The target is a response regulatory domain-containing protein from Flavobacteriaceae.

Target sequence: MKYRNILLVNDTNDDAEIFVLVLNAISDKIRSSVESSALEALKKLQDSKLAPDIIFLDYNMPYLDGSGFLKLLRDIKGLKRIPVVLYSRDSGLMIEEAMTKFNGVQFLKKRTNFRKLFKSLQNIIISEKPEEKFSF

Starting minibinder sequence: MKLLDLSPEERKGLFYFYIQMKFYALDKGDKRIGAYTFKQAVEFLGSLSPEQFAAFKAKLEEFQREDEEADN

Backbone model:
Amino acid sequence: MKYRNILLVNDTNDDAEIFVLVLNAISDKIRSSVESSALEALKKLQDSKLAPDIIFLDYNMPYLDGSGFLKLLRDIKGLKRIPVVLYSRDSGLMIEEAMTKFNGVQFLKKRTNFRKLFKSLQNIIISEKPEEKFSF
Amino acid sequence: MKLLDLSPEERKGLFYFYIQMKFYALDKGDKRIGAYTFKQAVEFLGSLSPEQFAAFKAKLEEFQREDEEADN
Repeated sequence: MKYRNILLVNDTNDDAEIFVLVLNAISDKIRSSVESSALEALKKLQDSKLAPDIIFLDYNMPYLDGSGFLKLLRDIKGLKRIPVVLYSRDSGLMIEEAMTKFNGVQFLKKRTNFRKLFKSLQNIIISEKPEEKFSF
Repeated sequence: MKLLDLSPEERKGLFYFYIQMKFYALDKGDKRIGAYTFKQAVEFLGSLSPEQFAAFKAKLEEFQREDEEADN
């Protein structure tokens, strides 16, 4: 399993709940945290109150300064290279600029389909070769 | 139908079904179903007649198929 400790930064309770449910369907070994504020997430990351292996950032959050978030994140000791997935309905110029400007940033399109989201998250979190569900 | 009466495989299958219910409820704005916990969803499904269950299952499956086709 490639990542175990997932942080989702997302201010929409229903979207965050569904995301977490899909993670739980993928593996019961995944631990997830949801932060509804990008600023509070950065504070908790700075204070080591969160220790994620990968961050999913909802790029559709209103008033999000995504470039500012990534800049501040990369300045936190130990998080300079943490993978970040920009989670958005659309890939736009802002997402493309972020992926060019910052290393370790990728894009994941929001899905309204459970199977599509499951497969996408499984590929990112588990590995390029999905682990068998009965590997125990 | 009660959650404690389910085998691990039955719980897993119903958990997947529960997530499909959540996607559907969000799309349709169904706040009642959207608010269900897994336990509440299992109890709701257990309260349905076989005909009602089959109709609901078919509706969820069709919703998922339409969304998958739109992704191509």

Every structure and binding outcome here comes from computation rather than experiment.

The binder's Phe23, in helix 1, rests against target Ile18, Val22, Thr112, Asn113 and Phe114. Would you estimate that tyrosine in place of Phe23 strengthens, weakens or preserves binding? It weakens it greatly, by this prediction. The mutant cannot be placed on the target with confidence, so we can only infer that the added hydroxyl finds no room. Phe23 stays.

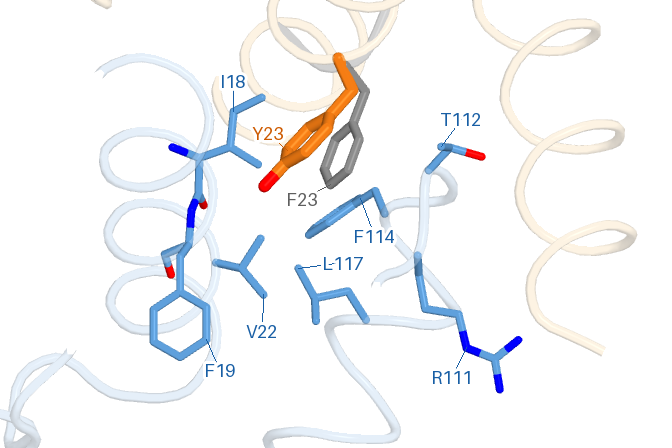
Tyrosine (orange) in place of Phe23 (gray), laid onto the earlier pose, with target residues including Ile18, Val22 and Phe114 in blue. The close-ups each come from a single predicted structure, whose polar contacts are dashed; a bond that most other predictions lack is treated as absent in the text.

Gly34, in binder helix 2, only grazes target Glu17. Does leucine in place of Gly34 sacrifice binding strength? No, predicted strength improves, and the mutation is carried forward. The leucine just brushes target Asp14 and Glu17, while binder Leu26 loses contact with Asp14. These contacts explain little; leucine may steady the helix better than flexible glycine.

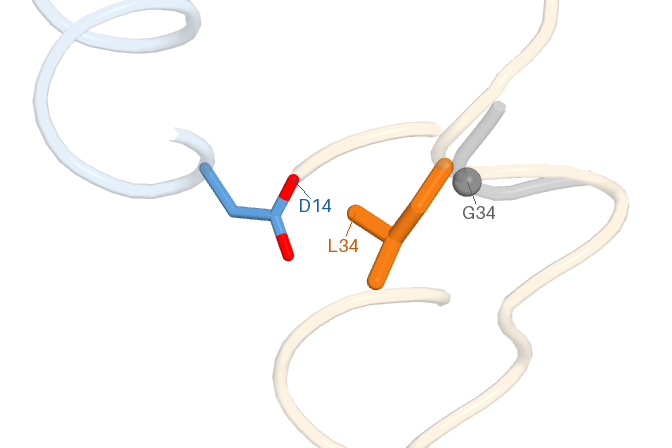
Leucine in place of Gly34, beside target Asp14.

Binder Phe15, in helix 1, lies against target Leu21, Asn24 and Ala25, while the binder's loop residue Tyr36 has no lasting target contact. How do tyrosine in place of Phe15 and methionine in place of Tyr36 change affinity? They raise it in the model, giving us a new best design so far. Tyr15 keeps the ring's contacts and adds a hydrogen bond to the backbone of target Leu21; Met36 stays off the interface. That bond is a plausible cause, but the mutations come together, so neither can claim the credit.

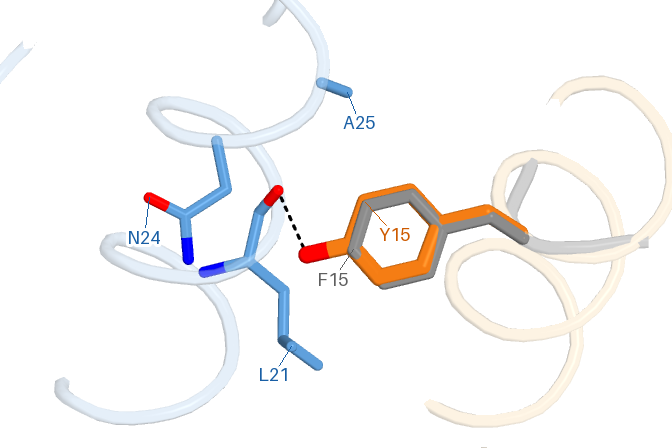
Tyrosine in place of Phe15, with target Leu21, Asn24 and Ala25.

Leu14, in binder helix 1, makes no steady contact with the target. What is your estimate for alanine in place of Leu14: stronger, weaker or preserved binding? Roughly preserved, by this prediction, and the mutant is set aside. Alanine does not engage the target either, and it suits a helix, which may explain the tolerance. Binder Lys22 and Glu68 lose some packing at no evident cost.

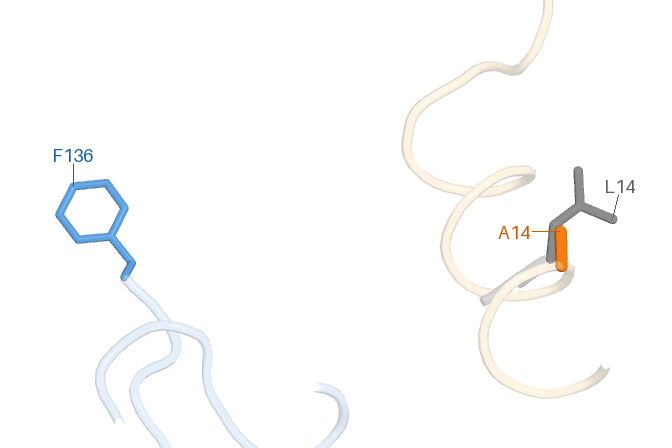
Alanine in place of Leu14, with target Phe136.

Binder Phe63, in helix 4, lightly touches target Thr112. Does tyrosine in place of Phe63 sacrifice binding strength? No, computed strength is about the same, and we keep Phe63. Tyrosine touches Thr112 just as lightly, and binder Phe23 picks up contact with target Asn113. At the edge of the interface, the hydroxyl probably has little to do.

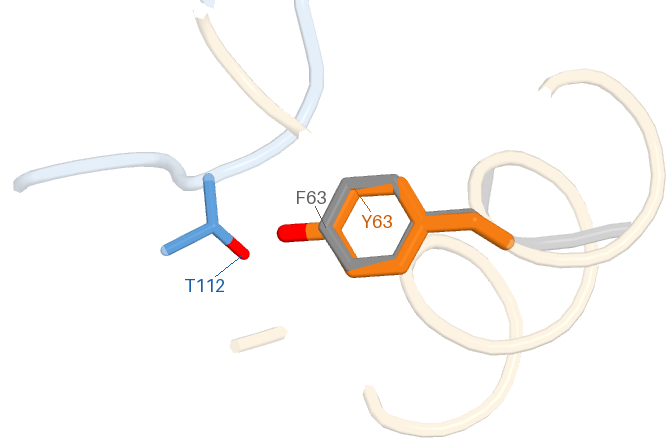
Tyrosine in place of Phe63, near target Thr112.

Further along binder helix 4, Asp67 sits against the target's loop, hydrogen bonding to Thr112 and the backbone of Asn113. How does alanine in place of Asp67 change affinity? It is predicted to raise it, and Ala67 joins the best design so far.

Alanine gives up those bonds but still fits against both residues. Binder Asp71 trades its salt bridge with target Arg111 for packing and a backbone hydrogen bond, binder Asn72 gains a hydrogen bond to target Lys116, and binder Glu68 lets go of target Asn113. Stripping water from a carboxylate is costly, and perhaps the aspartate's bonds do not repay that cost.

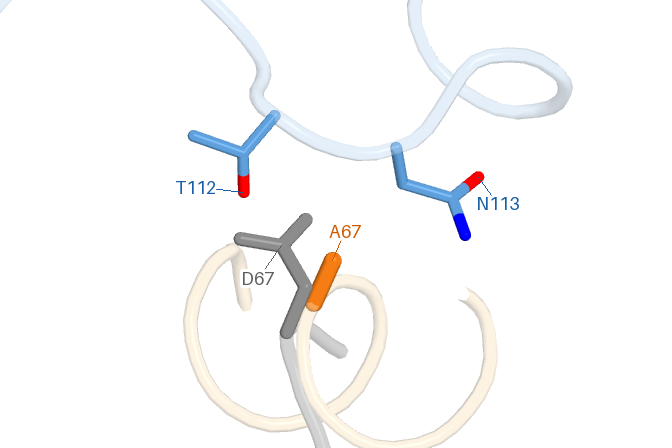
Alanine in place of Asp67, with target Thr112 and Asn113.

Binder Phe23 now contacts target Ile18, Val22, Thr112, Phe114 and Leu117, and binder Leu26, a turn along the helix, also meets Ile18. Would you expect asparagine in place of Phe23 and glutamine in place of Leu26 to strengthen, weaken or preserve binding? They weaken it sharply, by this estimate, and neither is kept. No reliable bound structure emerges. Two polar amides may cover this greasy patch poorly, though we cannot separate their effects.

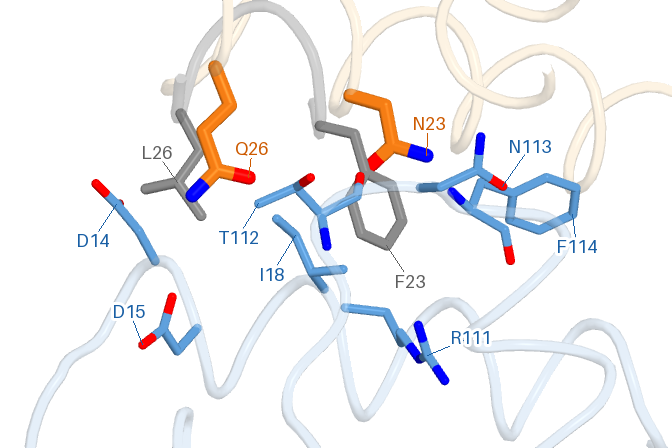
Asparagine in place of Phe23 and glutamine in place of Leu26, with target residues including Asp14, Ile18 and Phe114.

Binder Tyr15 lies on target Leu21, Asn24 and Ala25, bonding to the Leu21 backbone, and its neighbor Tyr16 leans on target Phe114. Do phenylalanine in place of Tyr15 and glutamine in place of Tyr16 sacrifice binding strength? Yes, predicted strength falls, so both tyrosines stay. The packing partners are unchanged, but the hydrogen bond disappears and glutamine offers Phe114 no aromatic ring. Either loss could matter.

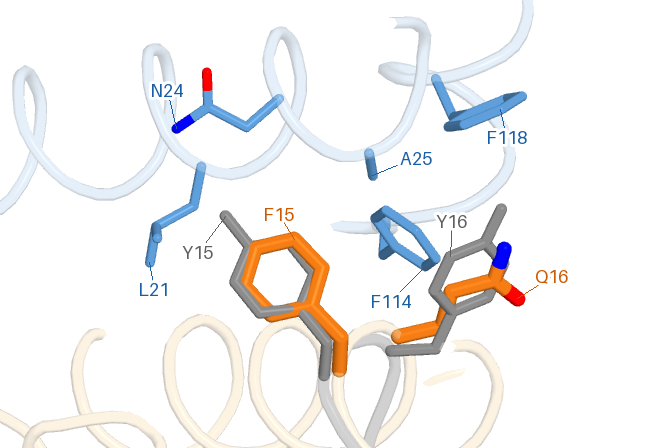
Phenylalanine in place of Tyr15 and glutamine in place of Tyr16, with target residues including Leu21, Ala25 and Phe114.

Neither Leu14 in binder helix 1 nor Leu60 in helix 4 holds a contact with the target. How do alanine in place of Leu14 and valine in place of Leu60 change affinity? They raise the computed affinity, and both are carried forward.

Neither new residue engages the target. Elsewhere, binder Gln64 gains a hydrogen bond to the backbone of target Thr112, and both it and binder Glu68 settle against target Asn113, while binder Phe23 loses target Val22 and Leu117. The helices may be sitting a little differently. Ala14 alone is neutral in an earlier design, which points toward Val60 or the combination, but we have not seen Val60 alone.

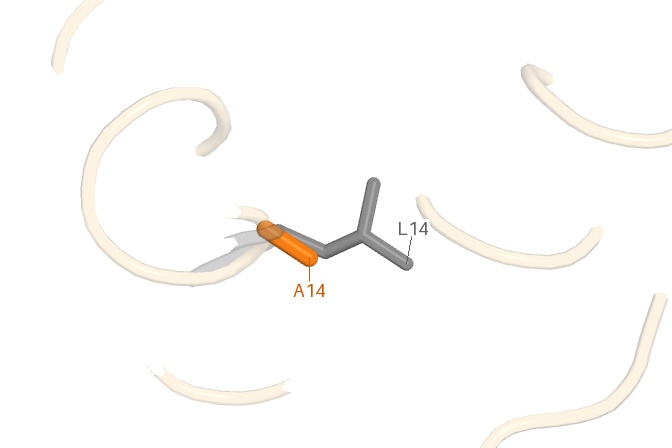
Alanine in place of Leu14, with no target residue near enough to draw.

Binder Tyr16 touches target Ala25 and Phe114, and binder Ala67 touches target Thr112 and Asn113. What is your best estimate for proline in place of Tyr16 with glutamate in place of Ala67? Much weaker binding, by this prediction, and the pair is dropped.

Pro16 contacts target Phe114 and Phe136, while Glu67 hydrogen bonds to Thr112. Binder positions 64, 67 and 68 all stop packing against target Asn113. Proline may distort helix 1, and glutamate returns a charge to the target's loop; either or both could be responsible.

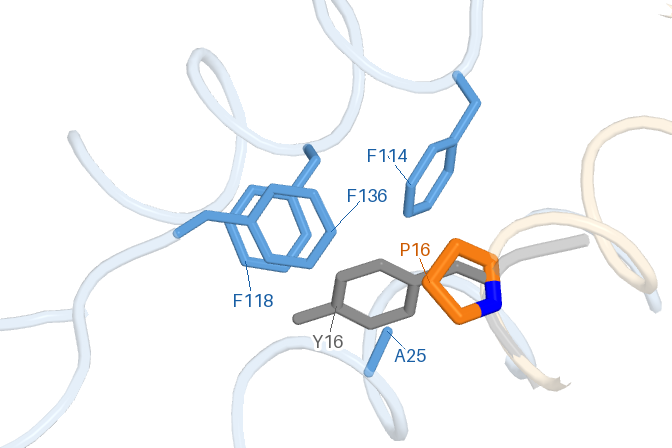
Proline in place of Tyr16, with target Ala25, Phe114, Phe118 and Phe136.

In binder helix 4, Gln64 hydrogen bonds to target Asn113 and the backbone of Thr112 and Phe114, while binder Glu68 rests on target Asn113 and Lys116. Do glycine in place of Gln64 and isoleucine in place of Glu68 sacrifice binding strength? Yes, modelled strength drops, and the best design so far stands. Gly64 retains only its backbone bond to Asn113, and Ile68 touches Asn113 but not Lys116. Lost polar bonds and a looser helix are likely reasons, though neither mutation is isolated.

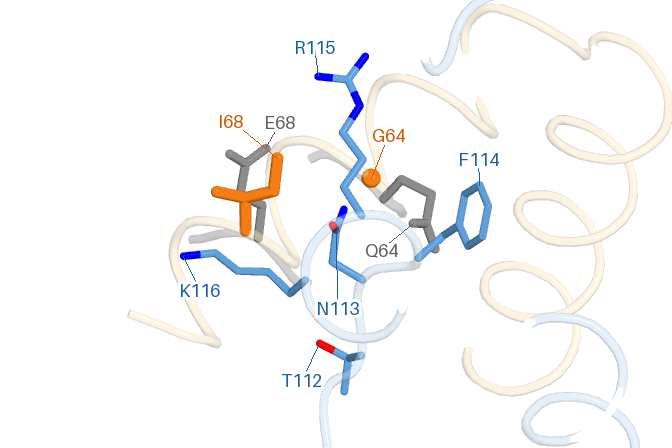
Glycine in place of Gln64 and isoleucine in place of Glu68, along target Thr112 to Lys116.

Return to binder Tyr16, against target Ala25 and Phe114. How does arginine in place of Tyr16 change affinity? It is expected to lower it, so tyrosine remains. Arginine still reaches Phe114 but loses Ala25. A flexible, charged side chain probably covers this nonpolar surface less well than a ring.

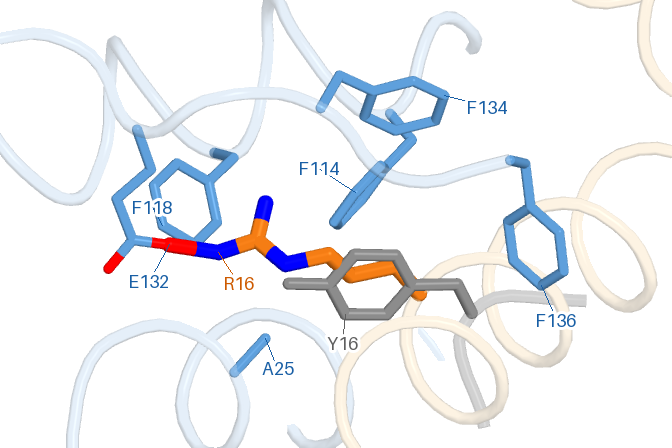
Arginine in place of Tyr16, with target residues including Ala25, Phe114 and Phe118.

In the best design so far, Phe23 meets target Ile18, Thr112 and Phe114. Would you say serine in place of Phe23 strengthens, weakens or preserves binding? It roughly preserves it, by this estimate, and the mutant is not adopted.

Serine only skims Ile18 and Thr112, and binder Gln64 loses some of its hold on the loop. However, binder Tyr16, Leu26 and Phe63 gain packing on target Phe118, Asp14 and Thr112, respectively, which may compensate. So the ring is dispensable here. Perhaps a small side chain is easier to accommodate than an oversized one, although the tyrosine and asparagine mutants come from earlier designs.

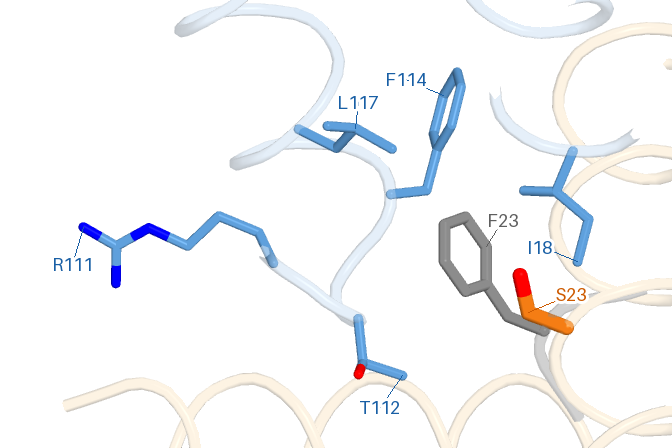
Serine in place of Phe23, with target residues including Ile18, Thr112 and Phe114.

Binder Leu34 now lies against target Asp14, and binder Phe63 grazes target Thr112. Do phenylalanine in place of Leu34 and isoleucine in place of Phe63 sacrifice binding strength? No, predicted strength is about level, and neither is taken up. Phe34 spreads across target Asp14, Glu17 and Ile18, while Ile63 has no lasting target contact. A gain and a loss may cancel, or both may simply matter little.

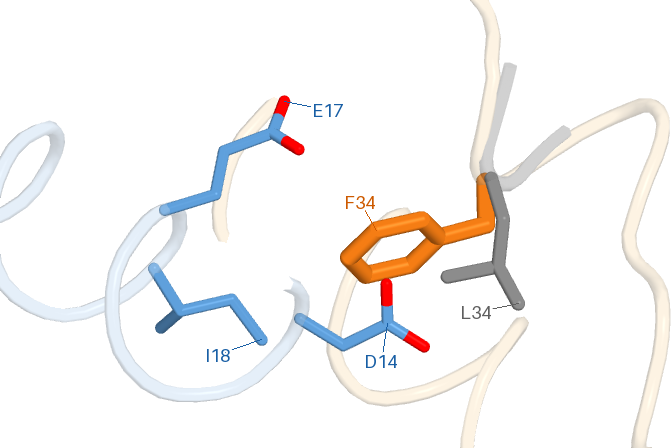
Phenylalanine in place of Leu34, with the old binder laid onto the new pose beside target Asp14, Glu17 and Ile18.

Ile19, in binder helix 1, nestles among target Leu21, Val22 and Phe114. How does lysine in place of Ile19 change affinity? It lowers it drastically in the prediction, and we keep isoleucine. There is no trustworthy pose from which to read contacts, but burying a charge among hydrophobic side chains is the likely problem.

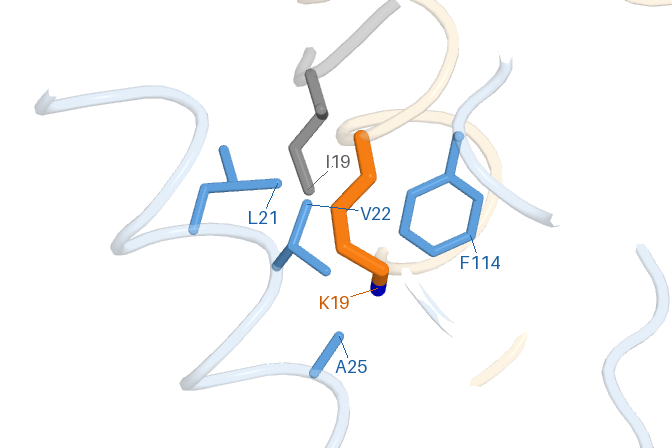
Lysine in place of Ile19, with target Leu21, Val22, Ala25 and Phe114.

Take Ile19 again, with those same partners, along with binder Asp71 in helix 4, which touches target Arg111 and Lys116 and makes a backbone hydrogen bond to Arg111. Would you estimate that leucine in place of Ile19 and alanine in place of Asp71 strengthen, weaken or preserve binding? They weaken it greatly, by this prediction, and both are discarded.

Leu19 keeps isoleucine's partners, but Ala71 merely brushes target Lys109, Arg111 and Lys116. Hydrogen bonds from binder Gln64 to the target's Thr112 backbone and from binder Asn72 to target Lys116 also vanish. The end of helix 4 may lose its footing, or leucine's different branching may fit poorly; this mutant cannot tell us which.

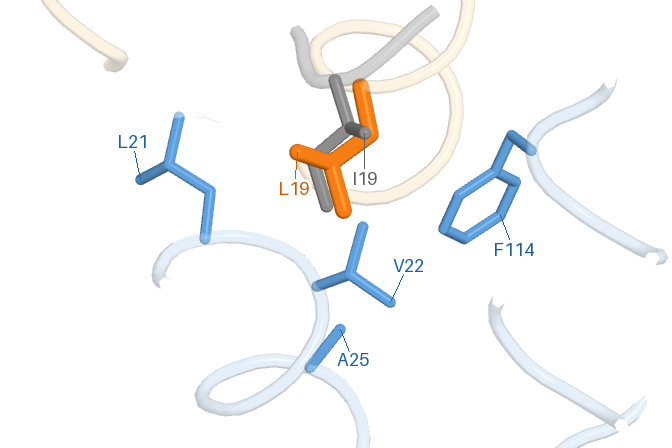
Leucine in place of Ile19, with target Leu21, Val22, Ala25 and Phe114.

The best design overall carries Ala14, Tyr15, Leu34, Met36, Val60 and Ala67. It is predicted to bind far better than the start, with a confidently modelled interface.

Final sequence: MKLLDLSPEERKGAYYFYIQMKFYALDKGDKRILAMTFKQAVEFLGSLSPEQFAAFKAKVEEFQREAEEADN

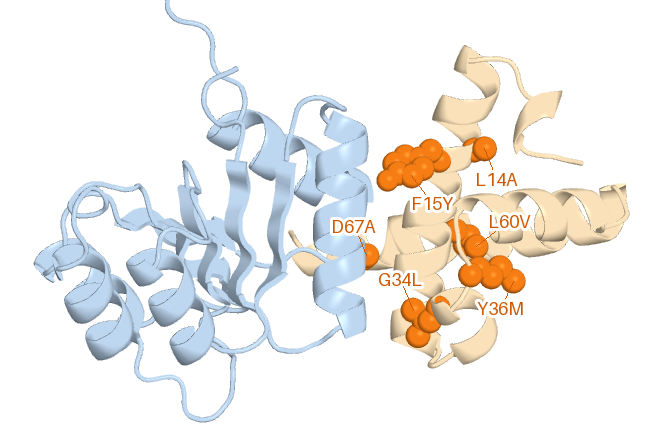
The final complex, with the target pale blue, the binder pale orange and side chains that differ from the start as orange spheres.

So what does this target want from a binder? The predictions favor a helix that covers target Ile18, Leu21, Val22, Ala25 and Phe114 with nonpolar surface. On the binder, that means isoleucine at 19, an aromatic ring at 16 and probably tyrosine at 15 for its hydrogen bond, with Leu26 alongside and Lys22 forming a salt bridge to target Glu17. Binder position 23 accepts phenylalanine or, in the final design, serine.

Along the target's Arg111 to Lys116 stretch, they favor a small, uncharged alanine at binder position 67, surrounded by the polar contacts of Gln64, Glu68, Asp71 and Asn72. Supporting positions count too: leucine is preferred to glycine at binder position 34, and Ala14 with Val60 helps without steady target contact.

They disfavor a positive charge at binder position 16 or 19 and tyrosine at 23. On the less certain evidence of paired mutations, they also advise against amides at both 23 and 26, proline or glycine within the contacting helices, and leucine at 19 combined with alanine at 71.